The target is a NUDIX hydrolase from Bacillales.

Target sequence: MISQAAIVHSGNVLMVKQKVQRGAVVWNFPGGGVEPNETPEQACTREVKEETGYTVEIQALLQKSPSKYTFLAGVKGGGLFIDRTLPENEDIFEAKWIALDDIDKFDSYTWPVINRILQRKRESEAQLQ

Starting minibinder sequence: GELQRSILEQLTPEQREKFFKFMAYLYEALYGETDFTKETYDNFPSDDLLAGAKFFFKKNGIPFKEPQ

The predicted pose of the binder on its target:
Amino acid sequence: MISQAAIVHSGNVLMVKQKVQRGAVVWNFPGGGVEPNETPEQACTREVKEETGYTVEIQALLQKSPSKYTFLAGVKGGGLFIDRTLPENEDIFEAKWIALDDIDKFDSYTWPVINRILQRKRESEAQLQ
Amino acid sequence: GELQRSILEQLTPEQREKFFKFMAYLYEALYGETDFTKETYDNFPSDDLLAGAKFFFKKNGIPFKEPQ
């Protein structure tokens, strides 16, 4: 079971450039395996801190599949830092704030989540009109 | 309907297979359901289907012709 975060701030999402199991190097959401005795939410915040240095607050569940939870999250604190002493971080090459409209950074696995985020923004903005 | 058919007519059989895999992920992200069938595709809400098609075609270098 994997837990990951779409961390959104000022029209950007935090992505990590990493080698995934299918062999490709891709921009992906920070996250990792759910450990025994933790919830998917706890795994998400722990993995984000380990991989990016940010402390985040879970805001919503965006997507759930049999093997993966994807949460919407906001930054509470910290700053960009990839802890190279953690073995699980050896496949993470870079972390970057990527504009939500930067189509070239997203693929068939990540764009559906980005699209849902954009949809939620449009719905929220329409309610304020 | 017409949008569903128009999209598929612009894709090769190989591209359709990739497209349906992508549409299944998009459907799950939008509606929280994991069962994706031809009936699901045929009933896909038009605005969301159009957005997904635009992304898929652009990402795969395929010119997209929107129905009028």

All structures and outcomes described here are computed, and none has been measured.

Swap in Phe55Tyr and the binder is predicted to end up weaker than the starting design, which remains the running best. Phe55, on the binder's fourth helix, rests against Ile103, Asp107 and Trp111 of the target. Tyrosine adds a hydroxyl that may be costly to bury among largely nonpolar neighbours, although this candidate yields no reliable bound structure to confirm that.

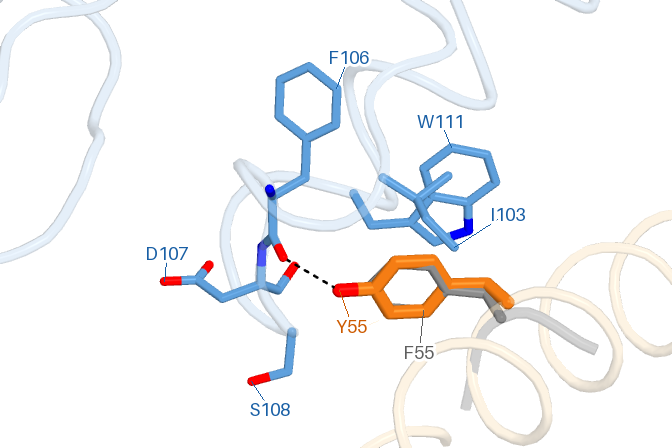
Phe55Tyr beside target Ile103, Asp107 and Trp111, with the old side chain in gray, the new one in orange and target residues in blue. The close-ups each come from a single predicted structure, whose polar contacts are dashed; only those that persist from model to model count as bonds in the text.

Modelled binding under Leu26Tyr and Leu30Asn, both on the second helix, is improved, and the pair is carried forward. Tyr26 keeps the leucine's contacts with target Trp111 and Pro112 and adds a hydrogen bond to Asn115. Leu30 only grazes the target, and Asn30 makes no lasting contact. Binder Ala51 now meets Trp111, while binder Phe22 and Ala29 lose touch with Pro112. The new hydrogen bond is a plausible source of the gain, but neither replacement is tested alone.

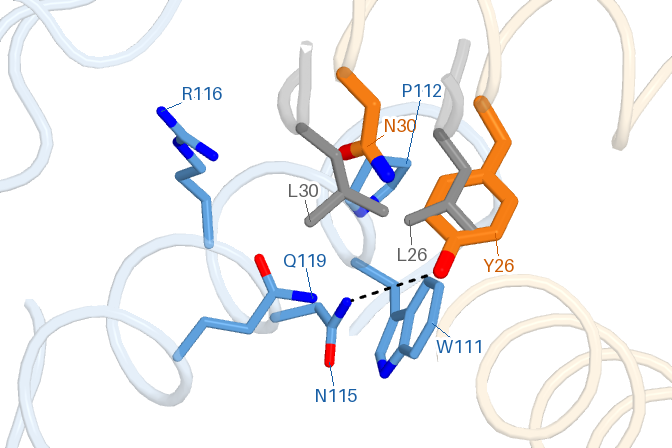
Leu26Tyr and Leu30Asn with target Trp111, Pro112 and Asn115.

Predicted affinity for the candidate with Ala29Ser and Lys59Asn goes down. In the running best, Ala29 on the second helix touches target Gln63, and Lys59 on the fourth hydrogen-bonds to the target backbone at Asp104 and Phe106. Asparagine may be too short for that reach, and serine may be unsuitably polar, but the candidate's placement is too uncertain to tell.

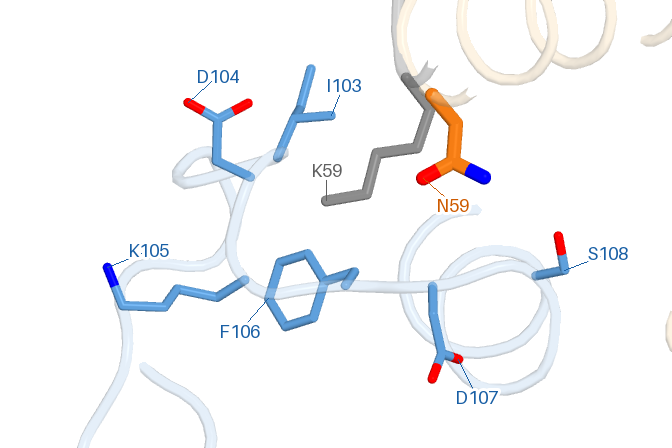
Lys59Asn beside the target stretch from Ile103 to Ser108.

If Asp48Glu is introduced into the fourth helix, binding is expected to improve, and this candidate becomes the running best. Glutamate retains the charge and the hydrogen bond to target Gln119, and its longer chain also lies against that residue. Elsewhere, binder Asn30 settles onto target Pro112 and hydrogen-bonds to its backbone and to Gln63. The extra methylene apparently lets the binder seat more closely.

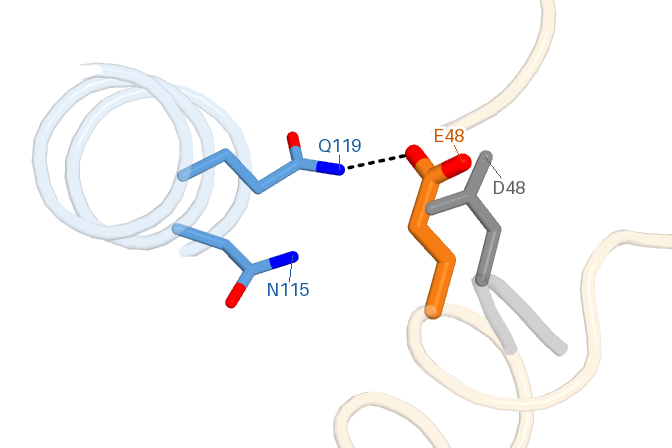
Asp48Glu with target Asn115 and Gln119.

Swap in Asn30Tyr and Lys59Met and the binder ends up far weaker in the prediction, with no dependable bound arrangement. The replacements remove the amide that bonds to target Gln63 and Pro112 and the amine that bonds to the backbone of Asp104 and Phe106. Methionine has no side-chain donor, and tyrosine may be too bulky, so either could be responsible.

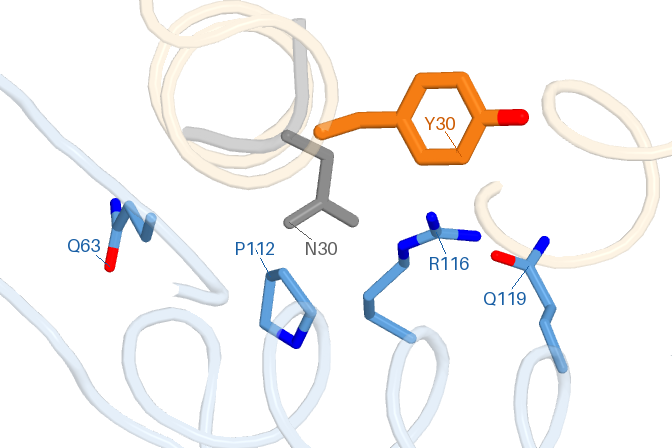
Asn30Tyr among target Gln63, Pro112, Arg116 and Gln119.

Computed binding under Tyr25Glu is greatly impaired. Tyr25, on the second helix, lies against target Tyr109 and Pro112. Glutamate keeps the Tyr109 contact and hydrogen-bonds to Ser108, but gives up Pro112. The binder shifts, bringing its Ala29 against Tyr109 and breaking the hydrogen bonds from its Tyr26, Asn30 and Glu48 to target Asn115, Pro112 and Gln119, respectively. These losses seem to outweigh the local gain.

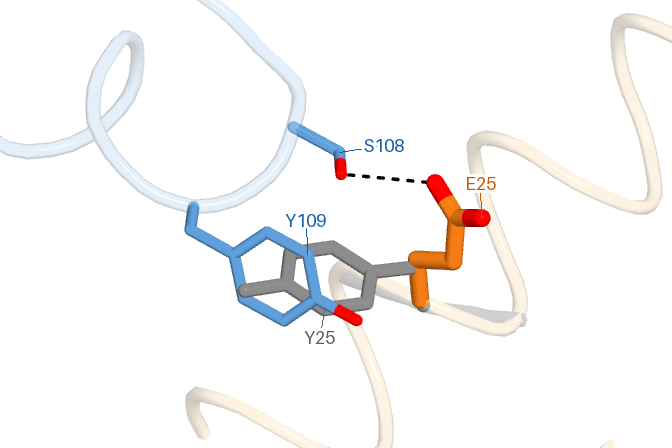
Tyr25Glu with target Ser108 and Tyr109, the old binder superimposed on the new pose.

Predicted affinity for the candidate combining Tyr25Glu with Asn30Leu goes up sharply, and both replacements enter the running best. Glu25 again engages target Ser108 and Tyr109, and the binder again shifts. Leu30 trades the asparagine's hydrogen bonds for a purely nonpolar contact with target Pro112. Binder Ala29 nestles against Tyr109 and Pro112, and its backbone bonds to target Gln63. Meanwhile binder Phe22 and Tyr26 leave Trp111, and Tyr26 loses its bond to Asn115.

Only Leu30 distinguishes this candidate from the preceding one, so leucine is strongly favored over asparagine when Glu25 is present, perhaps because it better suits the proline ring in the shifted arrangement. Whether Glu25 itself helps is not established.

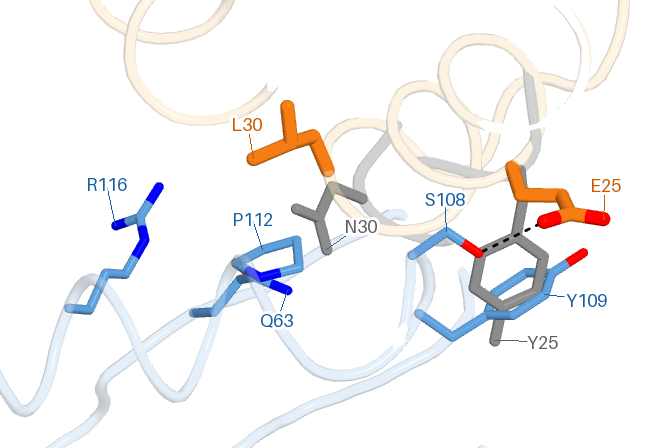
Asn30Leu and Tyr25Glu with target Gln63, Ser108, Tyr109 and Pro112, the old binder superimposed on the new pose.

If Phe22Leu is introduced into the second helix, binding is predicted to weaken greatly. The phenyl ring rests on target Ser108, which leucine hardly reaches. Binder Tyr26 regains target Trp111, but Ala29 comes away from Pro112. Nonpolar character alone appears insufficient at position 22, where the ring's reach or flat shape may matter.

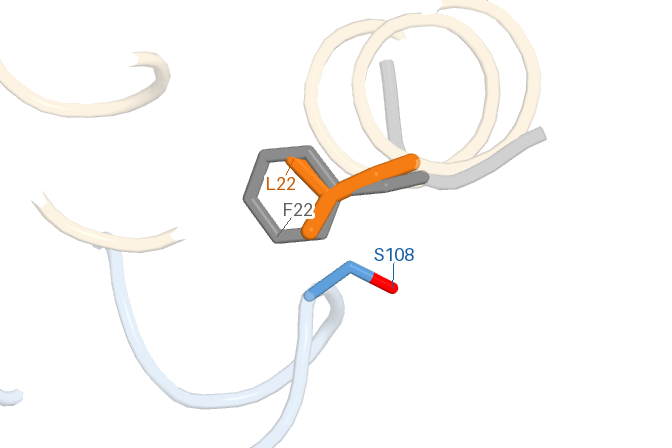
Phe22Leu next to target Ser108.

Swap in Glu25Gln and Lys59Glu and the modelled binder ends up much weaker, and cannot be placed on the target with any certainty. Glutamine removes the charge from the group that bonds to target Ser108. Glutamate at 59 cannot donate the hydrogen bond that lysine makes to the backbone of target Phe106. Both are plausible costs, and their shares are unknown.

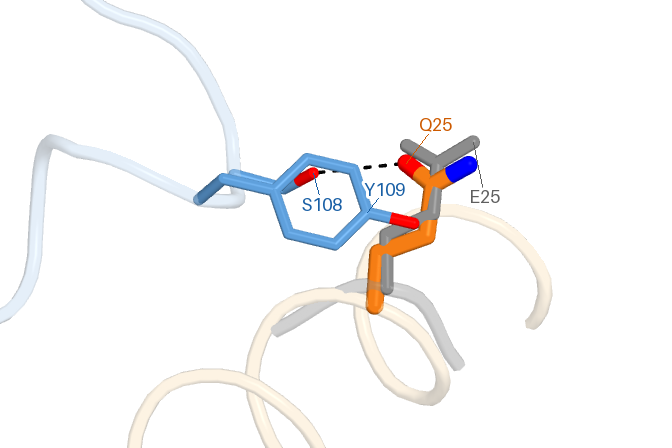
Glu25Gln with target Ser108 and Tyr109.

Predicted binding under Tyr41Phe and Phe55His is severely impaired. Position 41, on the third helix, has no persistent target contact with either side chain. Phe55 in the running best fits against target Ile103, Phe106, Asp107 and Trp111. Histidine loses Asp107 but hydrogen-bonds to the Phe106 backbone, and binder Lys59 gains contact with Asp104. A smaller, more polar ring may fill this site poorly, though an effect of Phe41 on the binder's fold cannot be excluded.

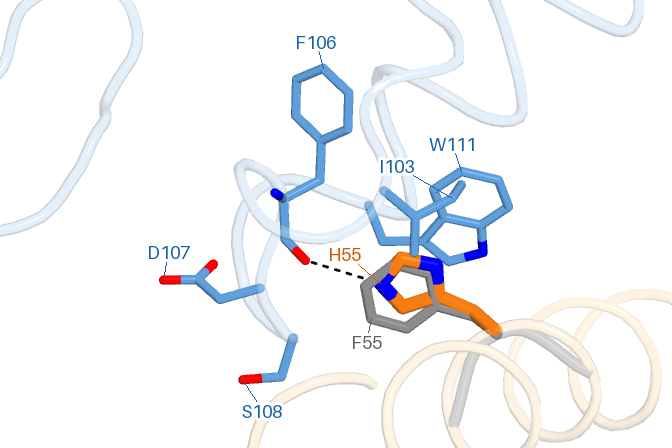
Phe55His among target Ile103, Phe106, Asp107 and Trp111.

Predicted affinity for the candidate with Phe22Leu and Phe55Tyr goes down steeply. Leu22 again only skims target Ser108. Tyr55 exchanges close packing with target Phe106 for a hydrogen bond to its backbone. Although binder Tyr26 recovers target Trp111, Ala51 loses its backbone hydrogen bond to that residue and Ala29 parts from Pro112. Phe22Leu already causes a large drop alone, so the lesson for tyrosine is only that its new bond brings no rescue.

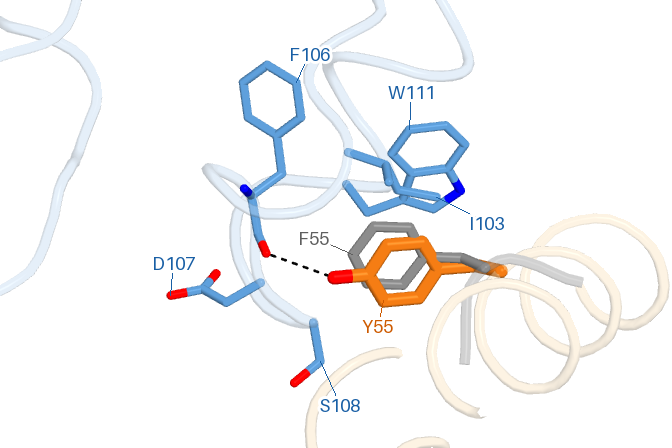
Phe55Tyr among target Ile103, Phe106, Asp107 and Trp111.

If Phe55Lys and Lys59Trp are introduced, binding is expected to weaken greatly, and no trustworthy complex emerges. A charge replaces the ring beside target Ile103 and Trp111, while a bulky ring replaces the amine that bonds to the Phe106 backbone. The helix still offers an aromatic and a basic residue, but each is probably mismatched to its surroundings.

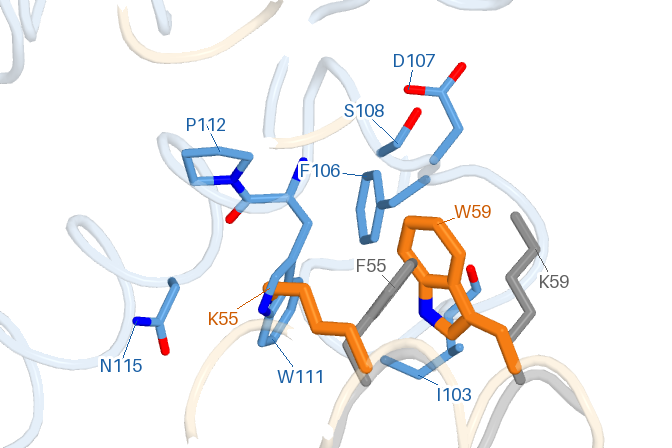
Phe55Lys and Lys59Trp with target Ile103, Phe106 and Trp111, the candidate superimposed on the earlier design's pose.

Swap in Thr34Asp and Ser46Asp and the binder is predicted to bind much like the running best, which stays as it is. Neither position 34, in a loop, nor position 46, on the fourth helix, holds a steady contact with the target before or after. The added negative charges are presumably accommodated by solvent.

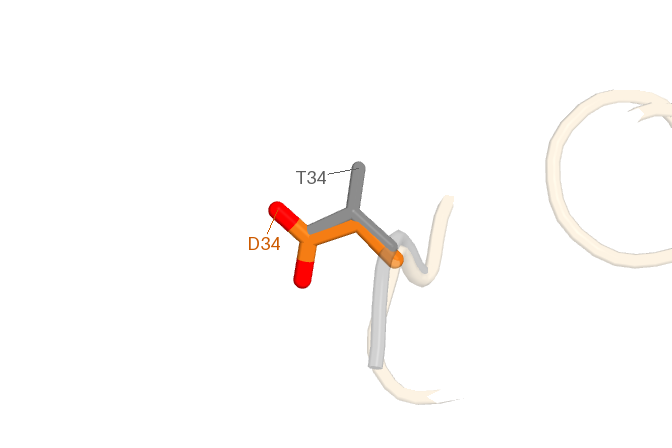
Thr34Asp, with no target residue near enough to be drawn.

Modelled binding under Ala29Leu and Ala51Ser is heavily impaired. Ala29 sits close against target Tyr109 and Pro112 with its backbone bonded to Gln63, and the backbone of Ala51, on the fourth helix, bonds to target Trp111. Such close approaches probably leave little room for a branched chain or an added hydroxyl, but the candidate has no well-defined bound structure to show this.

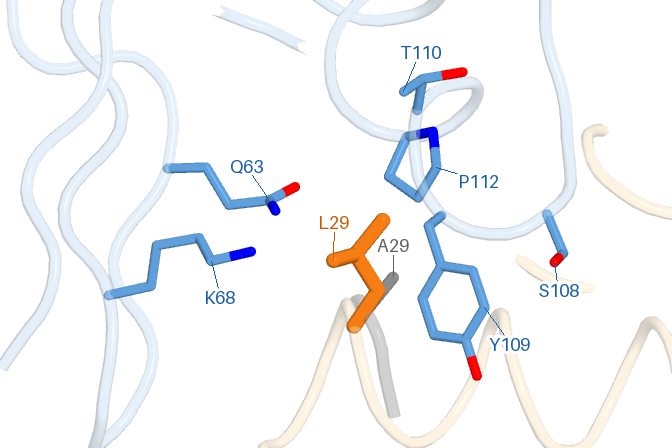
Ala29Leu with target Gln63, Tyr109 and Pro112, the candidate superimposed on the earlier design's pose.

Predicted affinity for the candidate with Glu25Asp and Phe55Val falls a long way, and its position on the target is unresolved. Both replacements keep the chemical class while shortening the side chain. Aspartate may fall short of target Ser108, and valine may be unable to span the surface from Ile103 to Trp111.

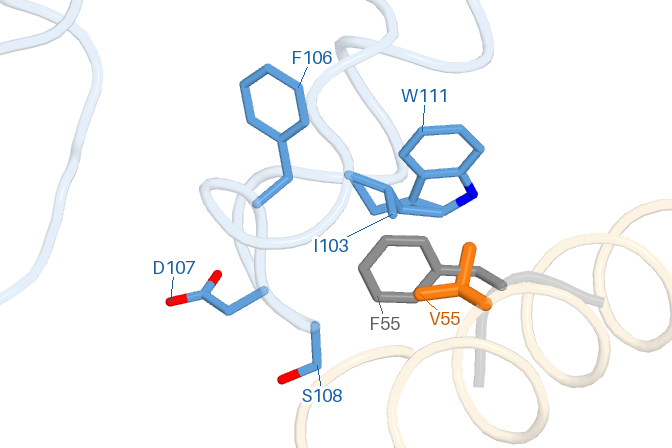
Phe55Val among target Ile103, Phe106, Asp107 and Trp111.

If Lys58Glu and Pro63Glu are introduced, computed binding stays about the same, and neither is retained. Lys58, on the fourth helix, has no stable target contact in the running best, and glutamate merely brushes target Ile103. The binder's loop position 63 stays out of the interface, so these peripheral locations likely explain why even a charge reversal is tolerated.

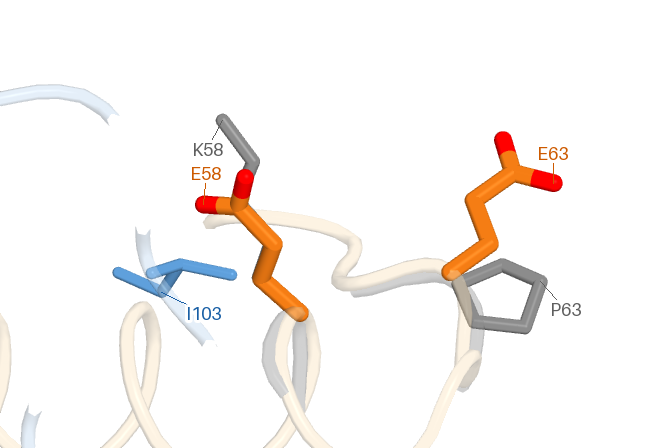
Lys58Glu and Pro63Glu with target Ile103.

Swap in Phe22Tyr and Tyr31Gln, both on the second helix, and the binder is predicted to end up far weaker. Tyr22 leans on target Ser108 as phenylalanine does, and position 31 only grazes target Ser65 and Pro66 with either side chain. The contacts do not explain the loss.

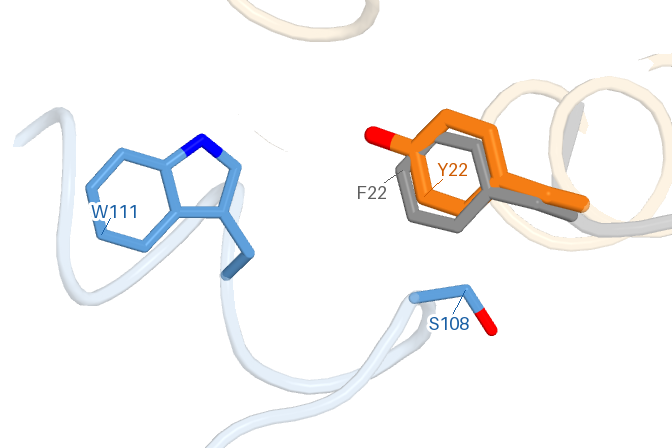
Phe22Tyr with target Ser108 and Trp111.

The best design overall carries Tyr25Glu, Leu26Tyr and Asp48Glu, with position 30 back at its original leucine. It is predicted to bind far better than the starting design, through a confidently modelled interface.

Final sequence: GELQRSILEQLTPEQREKFFKFMAEYYEALYGETDFTKETYDNFPSDELLAGAKFFFKKNGIPFKEPQ

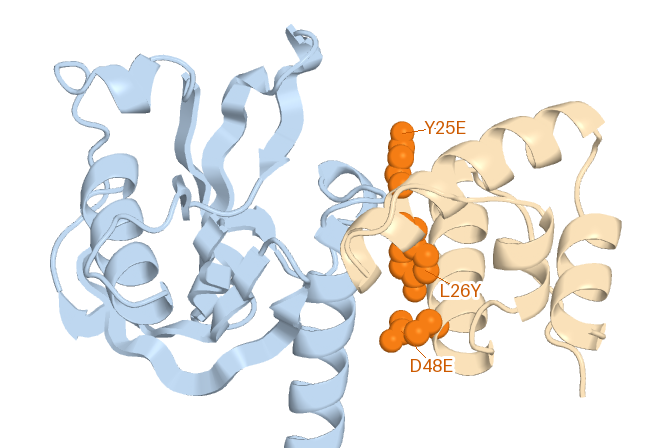
The whole final complex, with the target in pale blue, the binder in pale orange and side chains that differ from the start as orange spheres.

The predictions favor a binder whose second and fourth helices cover the target from Ile103 to Arg116. On the second helix, they favor phenylalanine at 22 against Ser108, a small alanine at 29 close to Gln63, Tyr109 and Pro112, and tyrosine at 26 and leucine at 30 against Pro112. Glutamate at 25 bonds to Ser108, but fares well only alongside Leu30. On the fourth helix, they favor glutamate at 48, which forms a salt bridge with target Arg116 in the final complex, alanine at 51 beside Trp111, phenylalanine at 55 among Ile103, Phe106 and Trp111, and lysine at 59 reaching the Phe106 backbone.

They disfavor smaller or more polar residues at 22 and 55, added bulk at 29 and 51, and loss of the lysine at 59, although much of this evidence comes from paired replacements. Acidic residues appear tolerated at binder positions 34, 46, 58 and 63. Within the interface, the predictions give no reason to trade close nonpolar packing for an extra hydrogen bond.